The target is subunit IIB of a PTS galactitol transporter from an Actinomycetes bacterium, possibly just one domain of it. Its site combines a glycine-rich loop, hydrophobic helical surfaces and the loop following a strand.

Target sequence: MNTEKNRKKKILCSCGTGIASCSFISSEIEKLLAENGVDAEIIKCRMSDINDYCRKVDLIISTAQLPPSIDKTKISGIPFITGNNLEETKEEILKFFGK

Starting nanobody: DVQLVESGGGLVQPGGSLRLSCAASGDFIDILLAGWYRQAPGKQRELVATIYIRGFTEYADSVKGRFTISRDNAKNTVYLQMNSLRPEDTAVYYCNAGVQISYEYMDEYWGQGTLVTVSS

Predicted structure:
């Protein structure tokens, strides 16, 4: 039996259609992951595409409220923009990856 | 609900200046980021400038050094100072904002647009 899961985990970063905040937030997440030795892929999508992408990822980070039908671990991206509770949010993300 | 109202558009000669304003009103916690987009006839809407609540700014390459985005939090207003205007800056300029409704989420709002015409 294979006891190791080596699959690279995926983070979906989602935001509103007219706001370019996903690029800013994804850059901050990439930095956080690199600093902590976490190997994960970041995928960006608009909220209109969220249902197509949610099954393909392990974690969703979003600035917008997700449809209630989404059954996936979710973390708000707002702290990356405001700086409020940012360290707590970073810890929550790292905890998802066992760090 | 939240409303964004642009003002400050008009007719200006090449090399001139205009200052656009975008005032936010309604029931909200804060404006987390705001920006200006523009759309010339027959073209797609394009990003011009963005300002974040923490002070970070981003500009389209075509306007760097000529345009400055700023905000006045006391007035809930975002400004675009446009200097050294060129005919290719002619467009309808739209304010866009990410407005915090709850501590976990923000919603997107757009203004109605204000026309800037740069012509001799």
């Amino acid at each position: 039996m294979n006891t190791e899961k080596n699959r690279k985990k995926k983070i979906l970063c989602s935001c509103g259609t007219g706001i370019a905040s996903c690029s800013f937030i994804s850059s901050e997440i990439e930095k956080l992951l690199a600093e902590n030795g976490v190997d994960a892929e970041i995928i960006k999508c608009r909220m209109s595409d969220i249902n197509d992408y949610c099954r393909k990822v392990d974690l969703i980070i979003s600035t917008a409220q997700l449809p209630p039908s989404i059954d996936k671990t979710k973390i708000s991206g707002i702290p990356f923009i405001t700086g409020n509770n940012l360290e707590e949010t970073k810890e929550e993300i790292l905890k998802f990856f066992g760090k | 609900d939240v409303q964004l109202v642009e003002s400050g558009g008009g007719l200006v000669q090449p090399g001139g200046s205009l200052r656009l304003s975008c005032a936010a009103s309604g029931d909200f916690i804060d404006i987390l980021l705001a920006g200006w987009y523009r759309q010339a006839p027959g073209k797609q809407r394009e990003l011009v400038a963005t300002i974040y609540i923490r002070g970070f700014t981003e500009y389209a390459d075509s306007v760097k050094g000529r345009f400055t985005i700023s905000r006045d939090n006391a007035k809930n207003t975002v400004y675009l100072q446009m200097n050294s205007l060129r005919p290719e800056d002619t467009a309808v300029y739209y304010c866009n904002a990410g407005v915090q409704i709850s501590y976990e989420y923000m919603d997107e709002y757009w203004g109605q647009g204000t026309l800037v015409t740069v012509s001799s």

All structures and binding outcomes here were predicted, not measured. Numbering is sequential along each chain, and residues belong to the binder unless labelled as the target's. Each variant was made from the baseline, the best design up to that point, and its substitutions were kept only if it came out ahead.

## Variant 1

The substitutions were D to E at position 30 in CDR1, and I to K at 101 and Y to P at 103 in CDR3. Only Y103 had even grazed the target, at I78. The variant came out ahead in the prediction and became the baseline. Contacts at these positions were unchanged and did not explain the gain, though proline may have stiffened the loop.

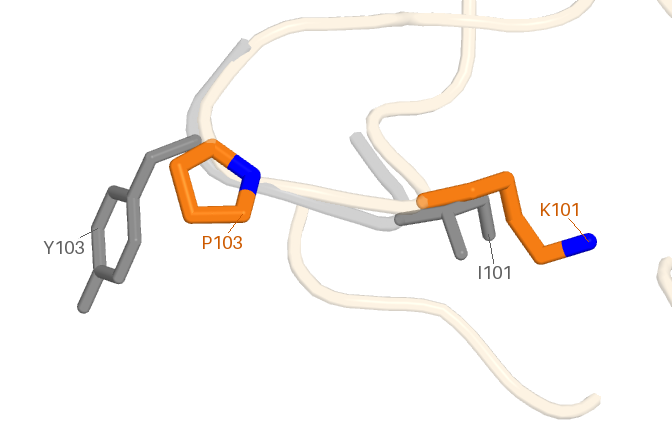
Y to P at 103 and I to K at 101, with old side chains gray and new ones orange; target residues, blue elsewhere, are too distant to appear. Throughout, dashed lines are the polar contacts of just the one model drawn; the description keeps to bonds found in a majority of the models.

## Variant 2

This combined L to V at position 33 (CDR1), F to I at 56 (CDR2) and E to H at 108 (CDR3). L33 had touched target S21, F56 had met target F24, and E108 had hydrogen-bonded to the backbone of target T17 and G18. The prediction was essentially level, so the baseline stood. V33 barely reached its partner and I56 kept its contact. H108 lay against target T17 without the hydrogen bonds, a loss apparently tolerable here.

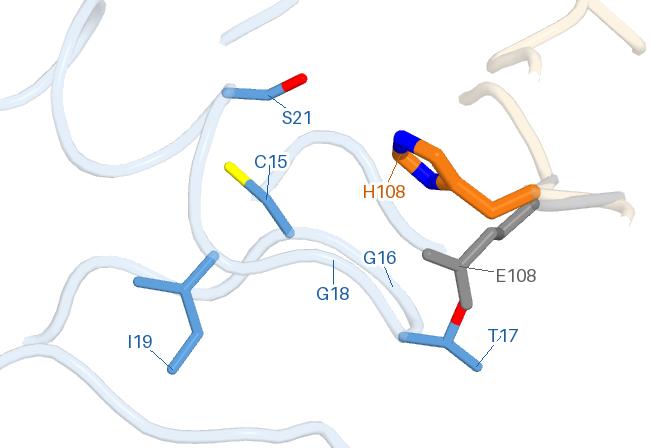
E to H at 108, beside target G16, T17 and G18.

## Variant 3

L to M at position 33 accompanied Y to V at 52 and F to L at 56. The leucine had contacted target S21, and both CDR2 aromatics target F24. The modelled interface held about even, and nothing was kept. M33 additionally reached target A20, F24 and I81, while V52 and L56 still met target F24. Broader contact brought no net advantage.

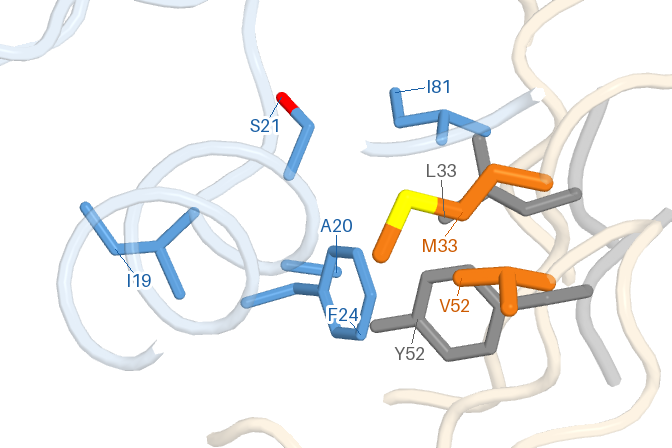
L to M at 33 and Y to V at 52, near target A20, S21, F24 and I81.

## Variant 4

R to K at position 54 (CDR2) was paired with Y to E at 105 (CDR3). R54 had rested on target T82 and G83, while Y105 had covered target A64 and Q65 and hydrogen-bonded to target K74. The pair was predicted to destabilize the complex. K54 only brushed the surface, and E105 retained just target Q65. Either lost contact could have mattered, as neither replacement offers its predecessor's flat packing face.

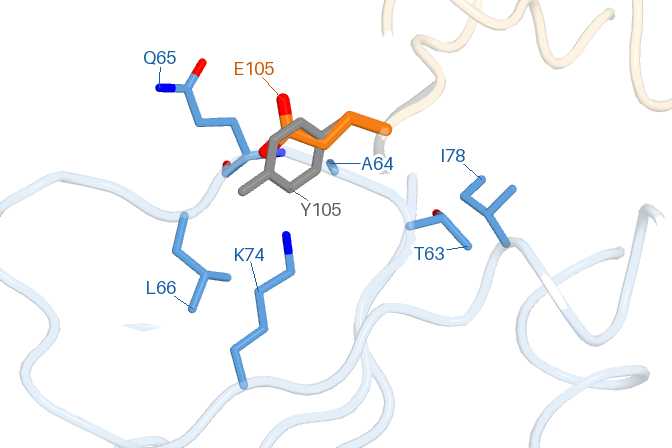
Y to E at 105, near target A64, Q65 and K74.

## Variant 5

Next came L to S at position 32 (CDR1) and Y to F at 52. L32 had nestled against target I78 and T82, and Y52 against target F24. The modelled interface deteriorated. F52 preserved its contact, whereas S32 only skimmed target I81 and T82, pointing to lost hydrophobic bulk at 32.

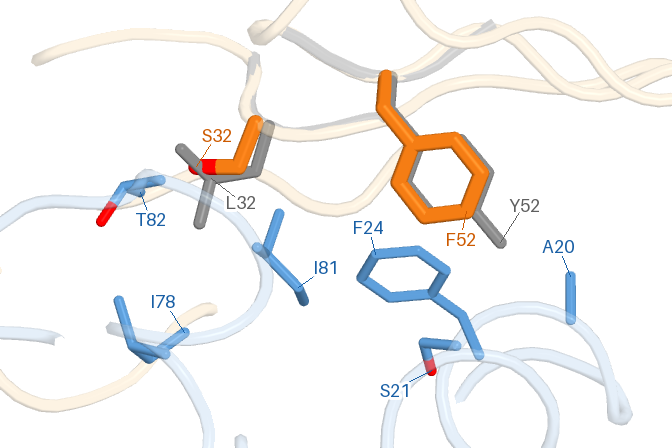
Y to F at 52 and L to S at 32, with target F24, I78, I81 and T82.

## Variant 6

Both substitutions lay in CDR3: Y to E at position 105 and M to L at 106. Y105 had engaged target A64, Q65 and K74, and M106 had spanned target T63, I78 and I81. This variant came out behind in the prediction. E105 made little contact, and L106 kept the backbone hydrogen bond to target T63 but lost both isoleucines. Branched leucine probably lacked methionine's reach.

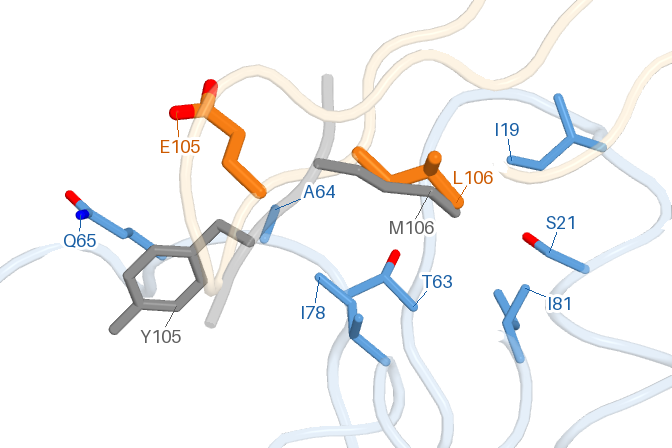
M to L at 106 and Y to E at 105, with target T63, Q65, I78 and I81.

## Variant 7

Y to S at position 52 removed a ring from beside target F24, and E to D at 104 shortened a CDR3 residue whose backbone bonded to target S76. Together they were predicted to stabilize the complex, and both were kept. D104 preserved that bond and S52 had no steady partner, while Y37 and T50 gained contacts with target I19. The binder may have settled differently, but neither substitution could be credited alone.

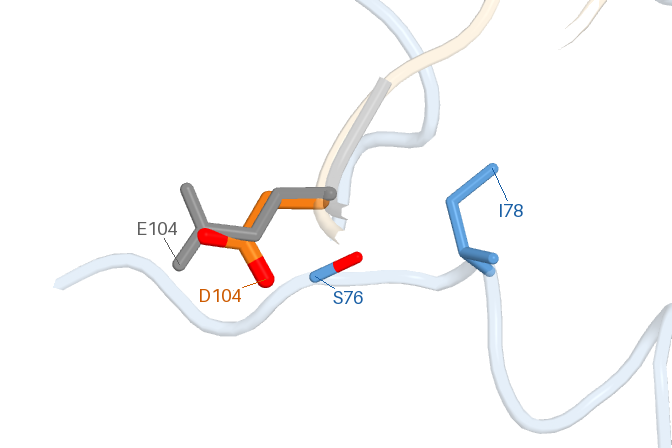
E to D at 104, near target S76 and I78.

## Variant 8

This combined L to I at position 32, I to R at 53 (CDR2) and N to W at 96 (CDR3). L32 and I53 had both met target I81, and N96 had hydrogen-bonded to the backbone of target I19. The design fell behind in the prediction. I32 kept its contacts, R53 shifted to target T82, and W96 met target A20 without the hydrogen bond. Charge beside a hydrophobic patch, or tryptophan's bulk, may have been responsible.

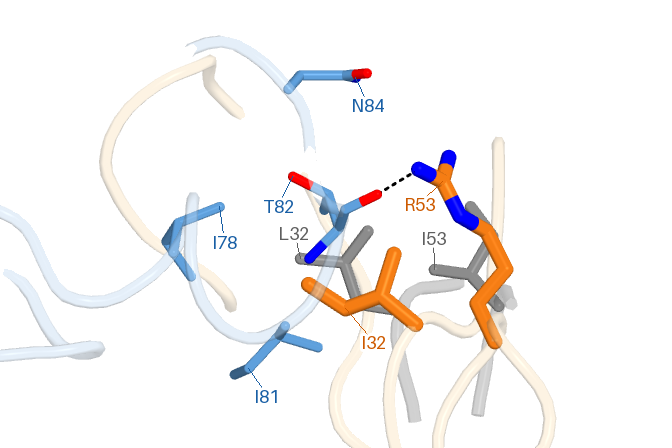
L to I at 32 and I to R at 53, near target I78, I81 and T82.

## Variant 9

L to I at position 33 came with R to P at 54. L33 had touched target I19 and I81, and R54 had hydrogen-bonded to the backbone of target F80 and I81. The modelled interface deteriorated sharply. I33 held only target I19, and P54 scarcely reached the target. Proline cannot donate hydrogen bonds and restricts the backbone, making it the likelier cause.

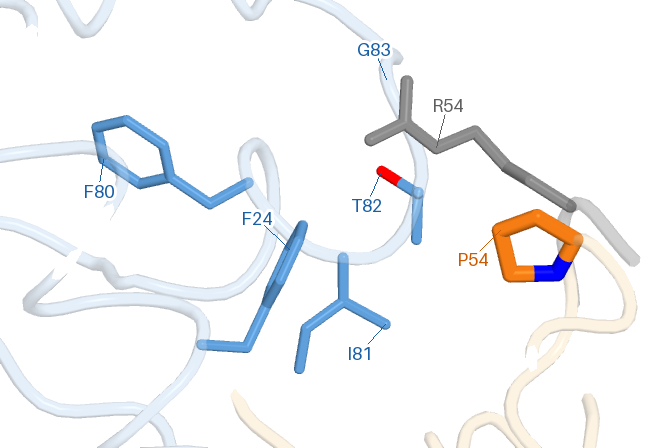
R to P at 54, beside target F80, I81 and T82.

## Variant 10

The substitutions were A to V at position 34 (CDR1), R to Y at 54 and Y to S at 105. A34 had grazed target I19, R54 had bonded to the target backbone, and Y105 had lain on target A64 and Q65. The variant came out far behind in the prediction. No reliable binding arrangement emerged, so new contacts could not be read; disturbing both CDR2 and CDR3 may have been too much.

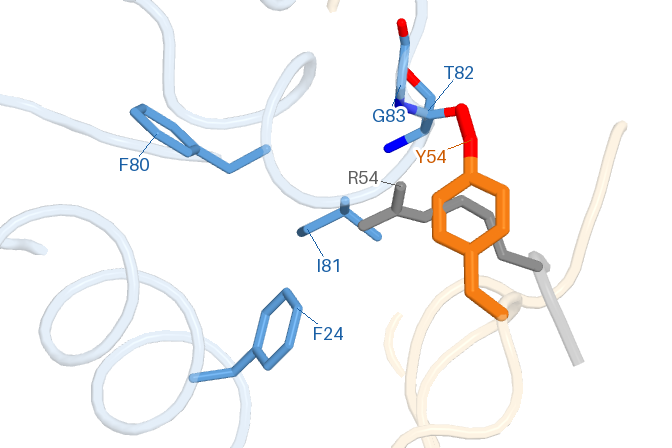
R to Y at 54, with target F80, I81 and T82.

## Variant 11

S to F at position 52 and Q to P at 100 (CDR3) altered largely unengaged residues, Q100 having just brushed target I78. The modelled interface improved, giving a new baseline. F52 packed against target F24, L33 moved onto target A20 and S21, and P100 made no steady contact. Aromatic packing, a stiffer CDR3 or both could have helped, though variant 7 had advanced without a ring at 52.

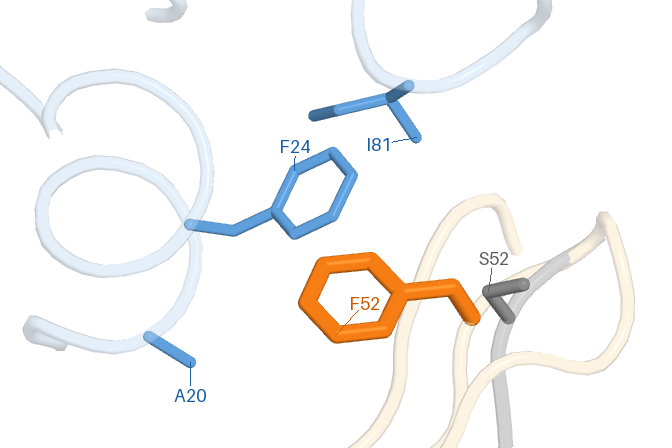
S to F at 52, near target A20, F24 and I81.

## Variant 12

L to I at position 33 joined T to I at 50 (CDR2). Both old residues had contacted target A20, and L33 also target S21. The prediction placed this variant behind. I50 kept its partner, but I33 moved to target I81, and framework residues Y37 and L47 lost target I19. The altered shapes perhaps unseated the framework.

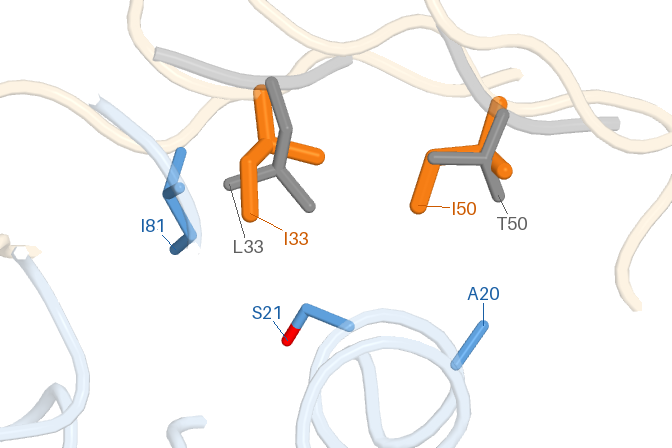
L to I at 33 and T to I at 50, with target A20, S21 and I81.

## Variant 13

Here I to S at position 53 and E to M at 58, both in CDR2, accompanied E to H at 108. I53 had packed against target I81, E58 had grazed target F24, and E108 had bonded to the backbone of target G16 and G18. The set was predicted to destabilize the complex. M58 gained packing on target F24, apparently too little to offset the faint contact of S53 and the missing hydrogen bonds at H108.

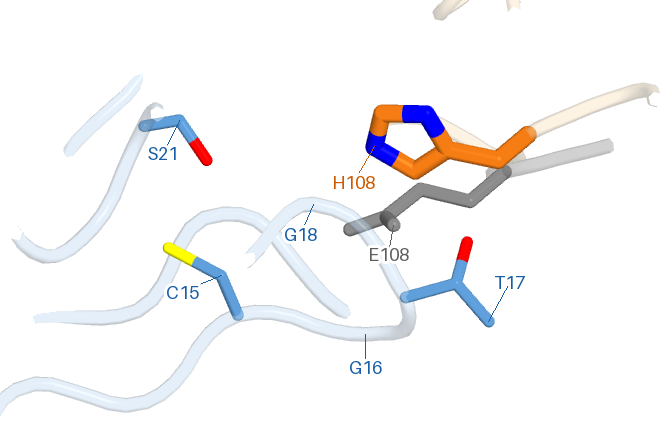
E to H at 108, beside target G16, T17 and G18.

## Variant 14

This variant carried L to Y at position 32, R to Q at 54 and Y to L at 105. The old residues had engaged target I78 and T82, F80 through G83, and S62 through Q65, respectively. It came out far behind in the prediction. Y32 kept its partners, Q54 still bonded to the target backbone but lost target G83, and L105 lost target S62 and T63. These modest losses did not fully explain so large a drop.

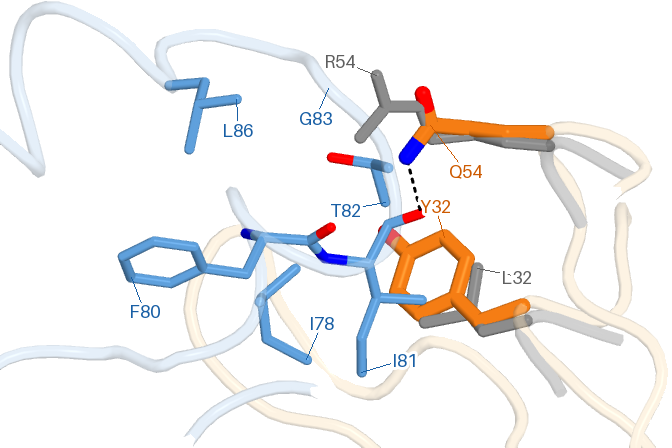
R to Q at 54 and L to Y at 32, near target I78, F80, I81 and T82.

## Variant 15

L to Y at position 32 returned with I to V at 53 and E to R at 108. L32 and I53 had covered target I78, I81 and T82, while E108 had bonded to the glycine-rich loop. A large destabilization was predicted. Y32 and V53 maintained their packing, but R108 barely met the target. Backbone amides in that loop probably favor a carboxylate over a cation, although Y32 had also featured in the preceding setback.

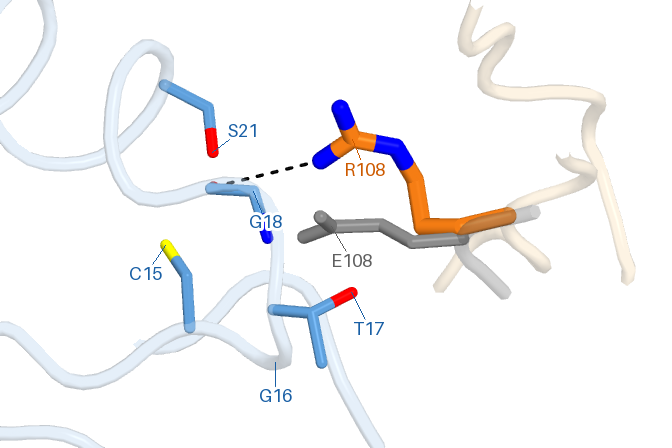
E to R at 108, near target G16, G18 and S21.

## Variant 16

The substitutions were F to R at position 52, R to N at 54 and M to L at 106. F52 had met target F24, R54 had bonded to target F80, and M106 had spanned target T63, I78 and I81. The modelled interface deteriorated badly. R52 still contacted target F24, but N54 lost the hydrogen bond and L106 lost target I81. Shorter reach at 54 and 106 plausibly contributed.

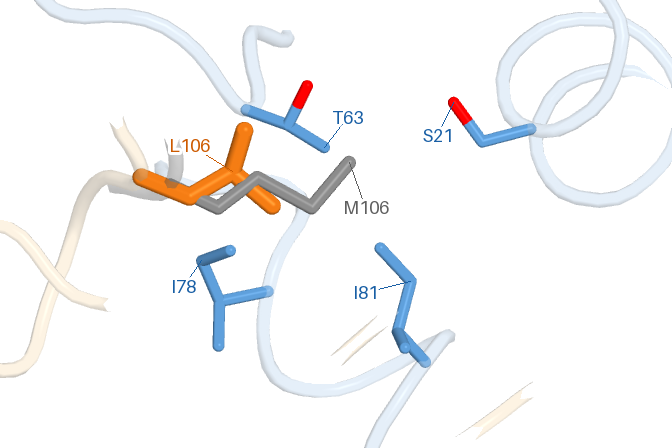
M to L at 106, among target T63, I78 and I81.

## Variant 17

F to Y at position 52 was paired with P to R at 100. F52 had rested on target F24, and P100 had lacked a steady partner. This design fell far behind in the prediction. Y52 kept its packing and added a hydrogen bond to the backbone of target A20, R100 barely touched the target, and Y37 and L47 lost target I19. Since earlier baselines had accommodated tyrosine, replacing proline with arginine was a plausible but unproven cause.

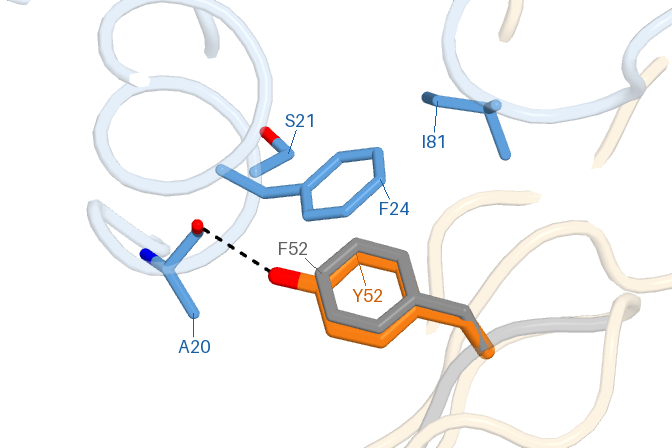
F to Y at 52, near target A20 and F24.

## Variant 18

L to F at position 33 came with Y to R at 105. L33 had touched target A20 and S21, and Y105 had lain along target S62 through Q65. They were predicted to destabilize the complex severely. F33 kept its partners, but R105 held only target Q65, and D104 lost its bond to target S76. Losing the tyrosine probably loosened this stretch of CDR3.

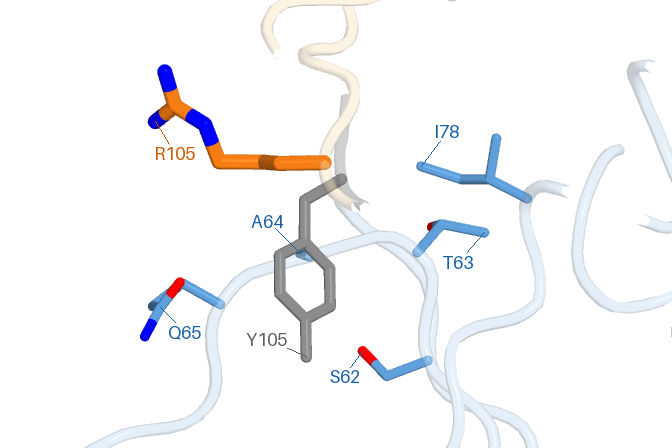
Y to R at 105, beside target S62, T63, A64 and Q65.

## The resulting design

Variant 11 was the overall best, far ahead of the start in the prediction and with a confidently modelled interface. It carried E30, F52, P100, K101, P103 and D104.

Final sequence: DVQLVESGGGLVQPGGSLRLSCAASGDFIEILLAGWYRQAPGKQRELVATIFIRGFTEYADSVKGRFTISRDNAKNTVYLQMNSLRPEDTAVYYCNAGVPKSPDYMDEYWGQGTLVTVSS

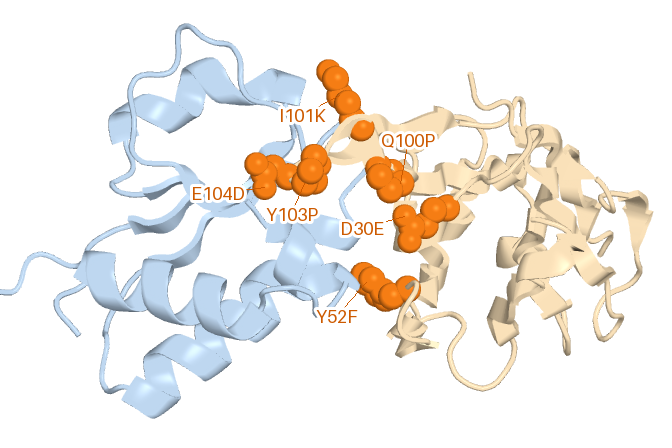
The final complex, with the target pale blue, the binder pale orange and side chains that differ from the start as orange spheres.

## What this target wants

The predictions favored hydrophobic side chains against target I78, I81 and T82, supplied by L32, I53 and the long M106. They also favored R54 reaching the backbone of target F80, the Y105 ring along target S62 through Q65, and E108 accepting hydrogen bonds from the glycine-rich loop. Backbone bonds from D104 and M106 secured CDR3, while framework residues Y37, L47 and W110 met the target around T17 and I19. F52 and F56 contacted target F24, although that patch tolerated smaller residues. Prolines at 100 and 103 accompanied gains with little or no contact, perhaps by shaping CDR3.

Every variant replacing L32, I53, R54, Y105 or M106 came out behind, even with conservative replacements, as did those with arginine at 52, 100 or 108. No substitution was tested alone, so individual effects remained inferences. On balance, the predictions favored preserving those central side chains, avoiding positive charge at the glycine-rich loop, and adjusting the residues around them.